Target, the nucleoside-triphosphatase E2P64_03150 from a Candidatus Bathyarchaeota archaeon: MAIMYEAIMVTGMPGIGKTTLISNVVEIVKDRGYIVGGMMTKEIRDKQKRLGFEILDIHTGKKGILAHTNLKKGSKIGKYVVNVEDLDEVGVAAITNSLNRPEIDLVVVDETGPMEITSVHFRKTVAMAIRGSKPFLGTVQFKLCNNLMKILDLTDLPKIIEITYENRNIQIDKISKEILKIIEKKY

Starting design, a 64-residue minibinder: MYLKNLTEEDRKKIREFEELQKKVDKAGEALFGASIEYKKLFQKFADAVMEADDHWDEVLQSRK

The predicted pose of the binder on its target:
């Protein structure tokens, strides 16, 4: 029977600091000498106005646009037009490549949200990553959590940790220790 | 909620956010009580999530 790793996902209210928490965990894991791959998203702002979101391939540094108010072609979600081509070519590719490259110790996906799940390729690839061929750490938008199994067509729910103002500082260390234990179980 | 020193305008914006969250919940109940293949229901859910998220982002930015 193949080794199966328990997938961990983080959720919480918008603005609670999920991406910051994931970034801190990734740095702790890297400081231990492990290689991290996958995708992260970052807001695009003009002063205080959020105009969109960019995608970063963690392993290669390649960037793309997830969604932006100024894009002309694509599905519109809220005020943003989703760039499915970049999502697939940068984001999904980052996840797929990280699953396939033996040197990648941890696969990260930030975030599984309403814009990302417009892509069939994204849903299928994240579901594959969660099934546990490698250690996995992700984030999921708070309102998607209760339906994650249906959204991603999963048979088993990953471990979901809710971040609150009260617990977020403690959770960086706790999640980091748990992820490191999972990685070291591989060996 | 971790927000402190709330003005009456802040409380109004928070109540508006709570109403947007109820809209998200209603759309989600319709979508996930049916198949995910229903594009129209998914669109309503996704739009509601991002509308609430944008509103909350504006609240947080205004208190910066």

The site on the target has a hydrophobic patch, including I77, P114, M115 and I117, bordered by positively charged residues such as R45, R50 and K143. The binder lays its second helix across the patch, while its first helix runs past the target's K143 toward I151. All structures here are computer models, and all binding effects are predicted from them rather than measured.

Each step mutates the baseline, the best design so far.

## Step 1: Q21E

Does Q21E compromise recognition of the target?

Prediction: No, recognition improves greatly.

Q21, in the binder's first helix, hydrogen-bonds to the target's K143. Glutamate keeps that reach and adds a negative charge, resting against the lysine and forming a salt bridge, which plausibly explains the gain. Elsewhere, binder I36 meets target I151, and binder E37 pairs with target R123. Q21E joins the baseline.

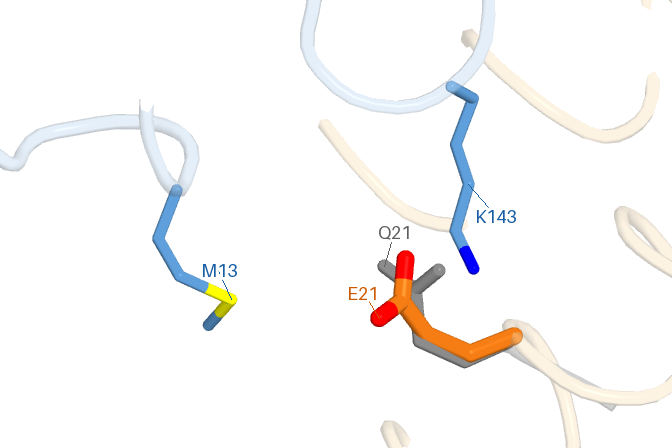
Q21E beside target M13 and K143, with the old side chain in gray, the new one in orange and target residues in blue. These views use one predicted model apiece and draw its polar contacts as dashes; only those that persist from model to model count as bonds in the text.

## Step 2: A46V

In which direction does A46V shift affinity?

Prediction: Downward; affinity likely drops sharply.

A46, in the second helix, sits against the target's I77. With valine, the model finds no reliable binding pose. Valine branches right next to the backbone, which suits helices poorly and may put bulk where this spot cannot take it. Alanine stays.

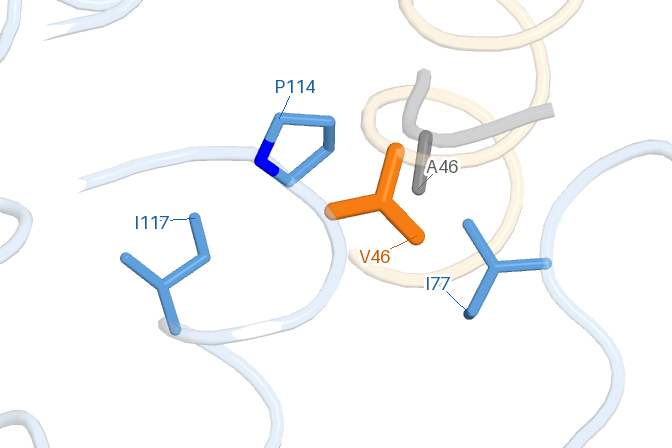
A46V with target I77, P114 and I117.

## Step 3: H55F

How does H55F rate as a change to binding?

Prediction: Very harmful, most likely.

Neither side chain at this second-helix position holds a contact with the target, so the cause is probably indirect. Next door, binder W56 loses its hydrogen bond to the backbone of target P14, and binder I36 leaves target I151. Histidine stays.

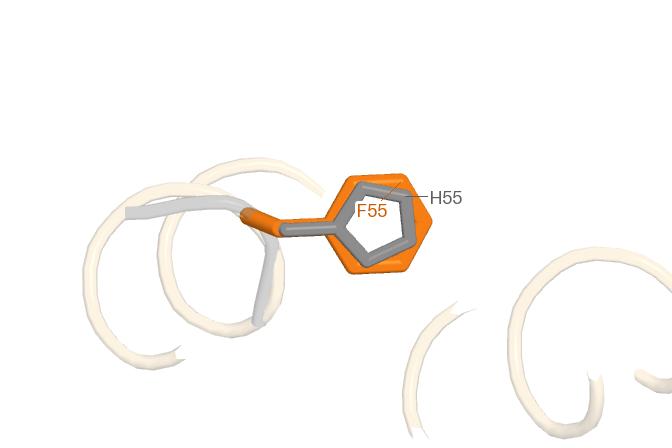
H55F, with no target residue close enough to draw.

## Step 4: D54L

What is the verdict on D54L: a help, a hindrance or neither?

Prediction: A major hindrance.

D54, in the second helix, forms a salt bridge with the target's R50 and both hydrogen-bonds to and leans on its Y80. The leucine variant has no dependable pose. Leucine can make neither polar bond, so it probably leaves those target groups without a partner. The baseline keeps D54.

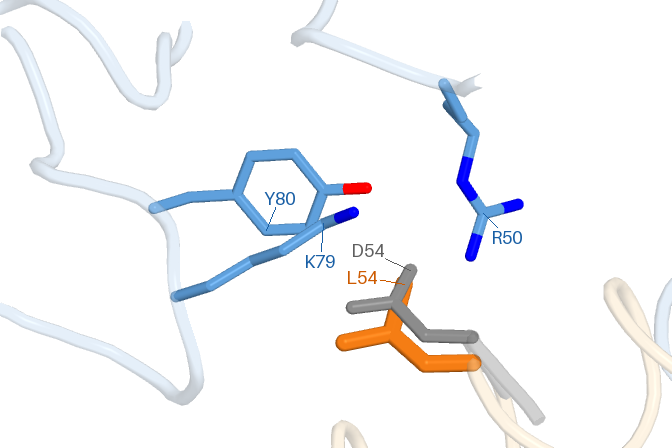
D54L with target R50, K79 and Y80.

## Step 5: F42W

Is the F42W variant the better binder?

Prediction: No, it is far worse.

F42, early in the second helix, nestles against the target's I117 and T118. With tryptophan, no convincing complex emerges. Both residues are aromatic, so the likely problem is that the larger double ring does not fit. F42 stays.

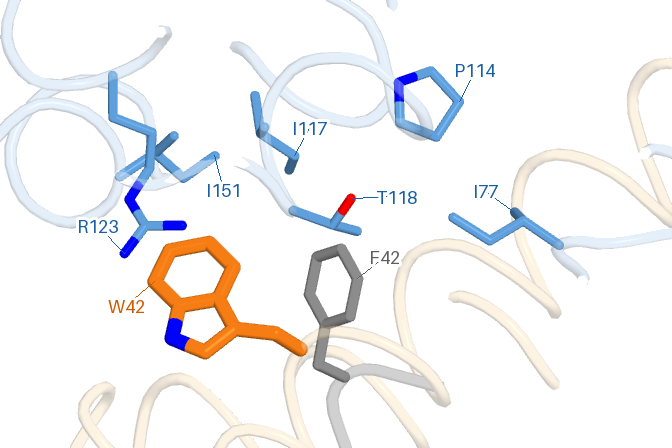
F42W with target I77, P114, I117, T118, R123 and I151.

## Step 6: Y38N

Does Y38N compromise recognition?

Prediction: No, recognition is much improved.

Position 38 lies in the loop between the binder's helices, and neither residue touches the target consistently. The only contact change is that binder I36 parts from target I151, which does not explain a gain. Asparagine often suits turns and might help the loop settle. Y38N joins Q21E in the baseline.

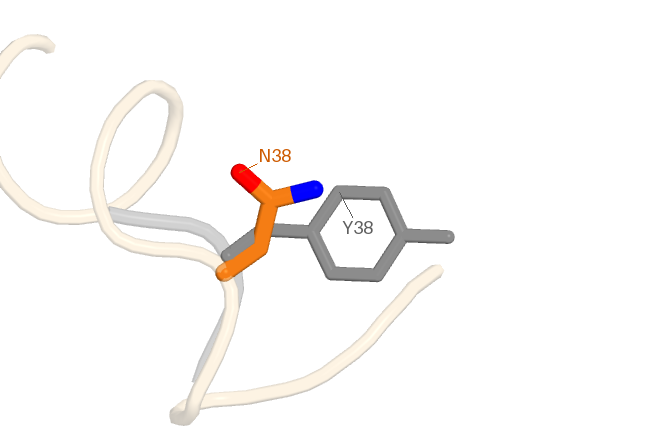
Y38N, with no target residue near enough to show.

## Step 7: E37G

Which way does E37G move affinity?

Prediction: Neither direction; affinity is likely unchanged.

Glycine removes the salt bridge from this loop position to the target's R123, and binder Y2 also slips off target Y165. The bridge seems dispensable, perhaps because water competes well for charges on a loop. The baseline stands.

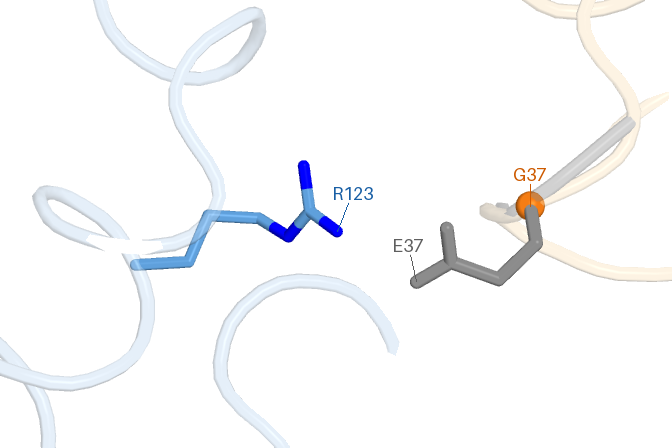
E37G with target R123.

## Step 8: Q43R

How does Q43R rate?

Prediction: Neutral, most likely.

Q43, in the second helix, hydrogen-bonds to the backbone of the target's K76. Arginine preserves the bond and also lies against that lysine. Any benefit from the extra packing may be offset by bringing positive charges together. Q43 stays.

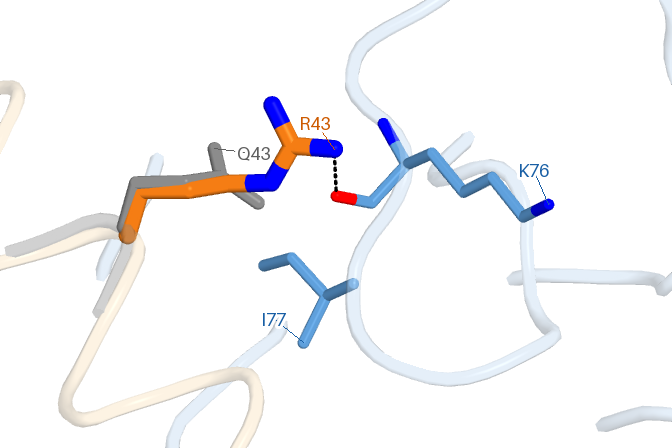
Q43R with target K76 and I77.

## Step 9: F42E

Is F42E a help, a hindrance or neither?

Prediction: A serious hindrance.

Glutamate loses the ring's packing against target I117 and T118 and finds no lasting partner. Binder A46 picks up target P114, evidently too little to compensate. A charged group is probably a poor match for this largely nonpolar surface, and the mutation is dropped.

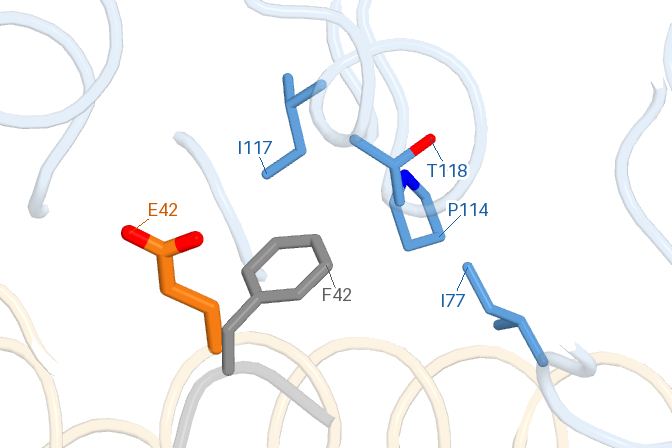
F42E with target I77, P114, I117 and T118.

## Step 10: F42D

Does F42D make the better binder?

Prediction: No, a much worse one.

The shorter aspartate also gives up target I117 and T118. Binder Q43 and A46 gain contact with target I77 and P114, respectively, while binder E37 and Q61 let go of target R123 and R45. Lost hydrophobic packing is again the likely cause, and F42 remains.

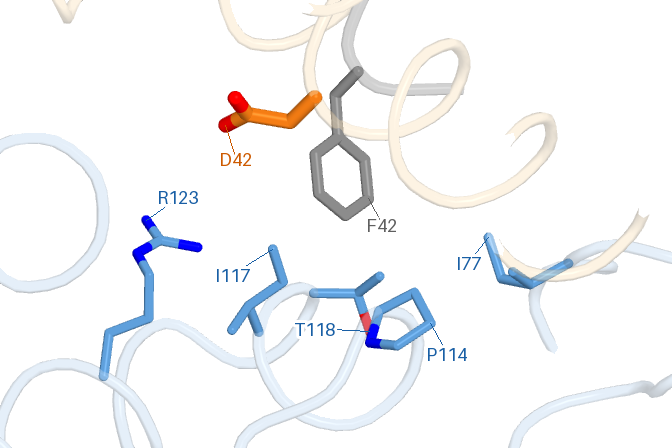
F42D with target I77, P114, I117, T118 and R123.

## Step 11: A46L

Does A46L compromise recognition?

Prediction: No, recognition is essentially unaffected.

Leucine keeps alanine's contact with target I77 and extends to P114 and I117. In exchange, binder F42 loses target T118, and binder E37 loses its bridge to target R123. Leucine is larger than valine but branches farther out, suggesting that valine's trouble is shape rather than size. The baseline keeps A46.

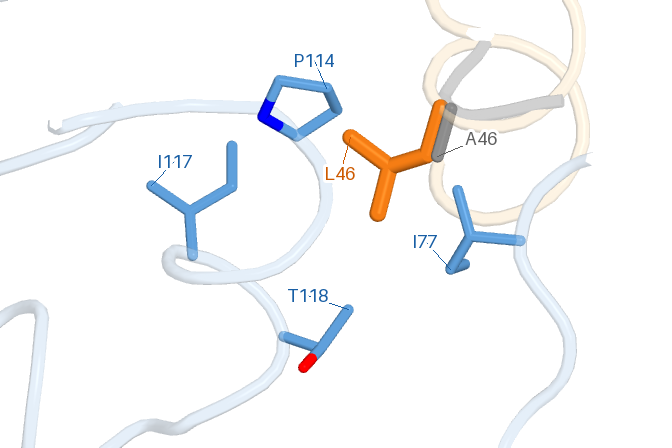
A46L with target I77, P114, I117 and T118.

## Step 12: F45V

Where does F45V take affinity?

Prediction: Downward; affinity likely drops.

F45, in the second helix, rests on the target's L144, whereas valine only grazes L144 and I117. Binder L31, A34 and I36 find new contacts, but binder E21 loses its bridge to target K143, and binder F32 loses its packing on target N147 and its backbone hydrogen bond with target K150. The ring may help seat the first helix too. F45 stays.

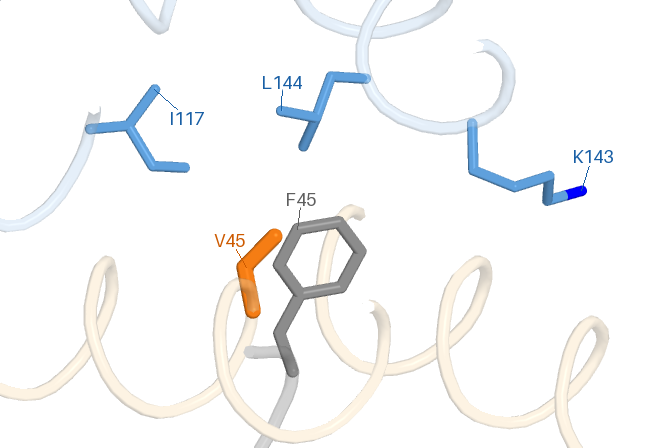
F45V with target I117, K143 and L144.

## Step 13: D54E

How does D54E rate for binding?

Prediction: Most likely neutral.

Glutamate retains aspartate's salt bridge to target R50, hydrogen bond to Y80 and packing against K79 and Y80. It also forms a salt bridge with K79, to no clear advantage. Taken with D54L, this suggests that the acidic group matters more than its exact reach. The baseline is unchanged.

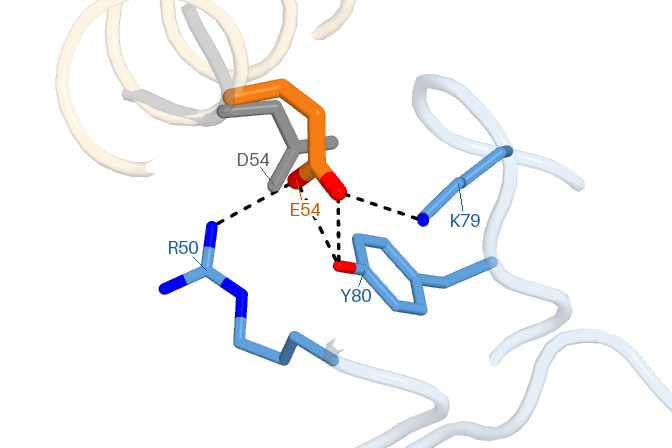
D54E with target R50, K79 and Y80.

## Step 14: D47T

What is the verdict on D47T?

Prediction: Neither a help nor a hindrance.

D47, in the second helix, hydrogen-bonds to the backbone of the target's G78. Threonine makes a bond to the same backbone, so the negative charge appears unnecessary. D47 stays.

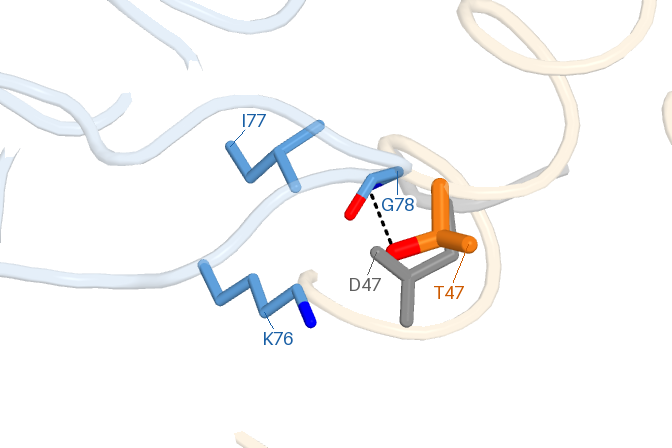
D47T with target K76, I77 and G78.

## Step 15: K64Y

Is the K64Y variant the better binder?

Prediction: No, it is comparable.

The binder's last residue only brushes the target's Q48, whether it is lysine or tyrosine. A loose chain end probably gives the ring little to settle against. The baseline keeps K64.

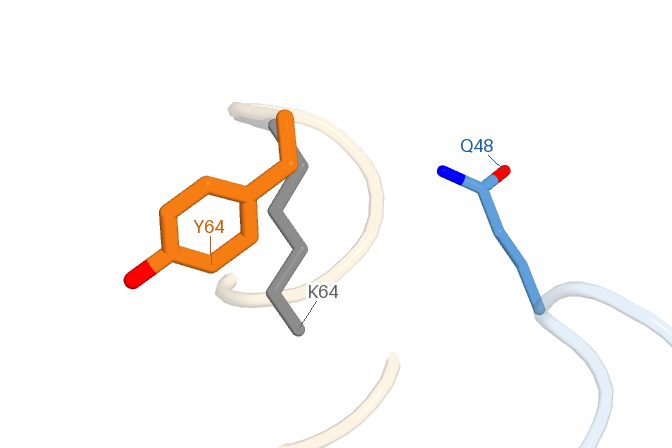
K64Y with target Q48.

## Step 16: M50I

Does M50I compromise recognition?

Prediction: No, recognition holds about steady.

M50, midway along the second helix, is surrounded by the target's F53, I77, Y80, P114 and M115. Isoleucine trades F53 for G78 and keeps the rest, while binder F32 stops packing against target K150. Either hydrophobic side chain seems to fill this pocket adequately. M50 stays.

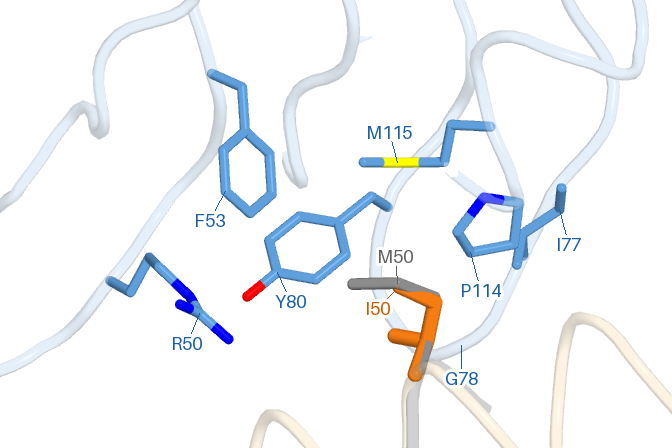
M50I with target R50, F53, I77, G78, Y80, P114 and M115.

## Step 17: D47W

In which direction does D47W shift affinity?

Prediction: Neither; affinity likely stays about the same.

Tryptophan gives up the hydrogen bond to the backbone of target G78 and instead lies across K76, I77 and G78. The new packing may offset the lost bond, or this position may simply contribute little. The mutation is not kept.

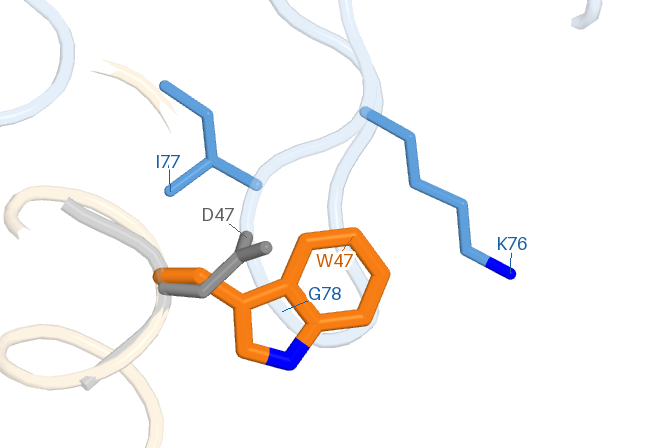
D47W with target K76, I77 and G78.

## Step 18: F42L

How does F42L rate?

Prediction: Neutral, in all likelihood.

Leucine preserves phenylalanine's packing against target I117 and T118. Binder I36 gains target R123 and I151, and binder A46 gains target P114, while binder E21 loses its packing and salt bridge with target K143. Position 42 appears to need a hydrophobic group of suitable size, though not necessarily a ring. F42 stays.

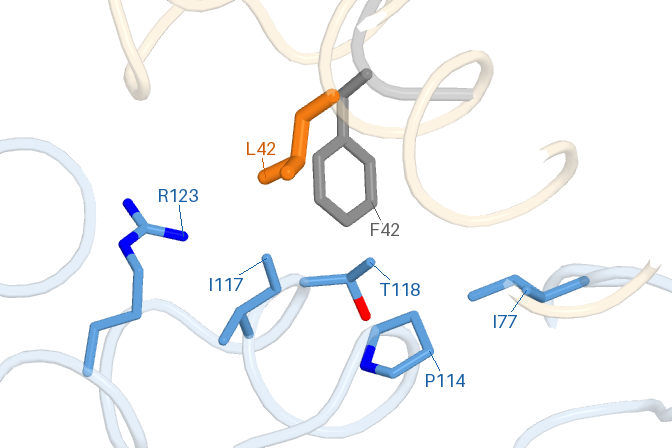
F42L with target I77, P114, I117, T118 and R123.

## What this target wants

The best design is Q21E/Y38N, predicted to bind far better than the start, with a confidently modelled interface.

Final sequence: MYLKNLTEEDRKKIREFEELEKKVDKAGEALFGASIENKKLFQKFADAVMEADDHWDEVLQSRK

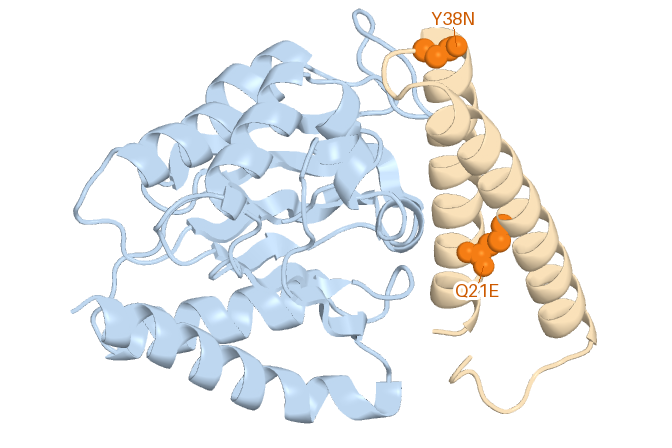
The final complex, with the target in pale blue, the binder in pale orange and the mutated side chains as orange spheres.

The predictions favor a hydrophobic face on the binder's second helix: phenylalanine or leucine at 42 against target I117 and T118, phenylalanine at 45 against target L144, alanine or leucine at 46 against target I77, and methionine or isoleucine at 50 in the pocket lined by target Y80, P114 and M115.

Around that face, they favor acids opposite the target's positive charges: aspartate or glutamate at binder position 54 for target R50 and Y80, and glutamate at 21 for target K143. Away from direct contact, they prefer asparagine to tyrosine at 38 and histidine to phenylalanine at 55, for reasons that remain unclear. Binder positions 37, 43, 47 and 64 tolerate the changes tried, without predicted benefit.

The models argue against tryptophan or an acid at 42, valine at 45 or 46, and leucine in place of the acid at 54.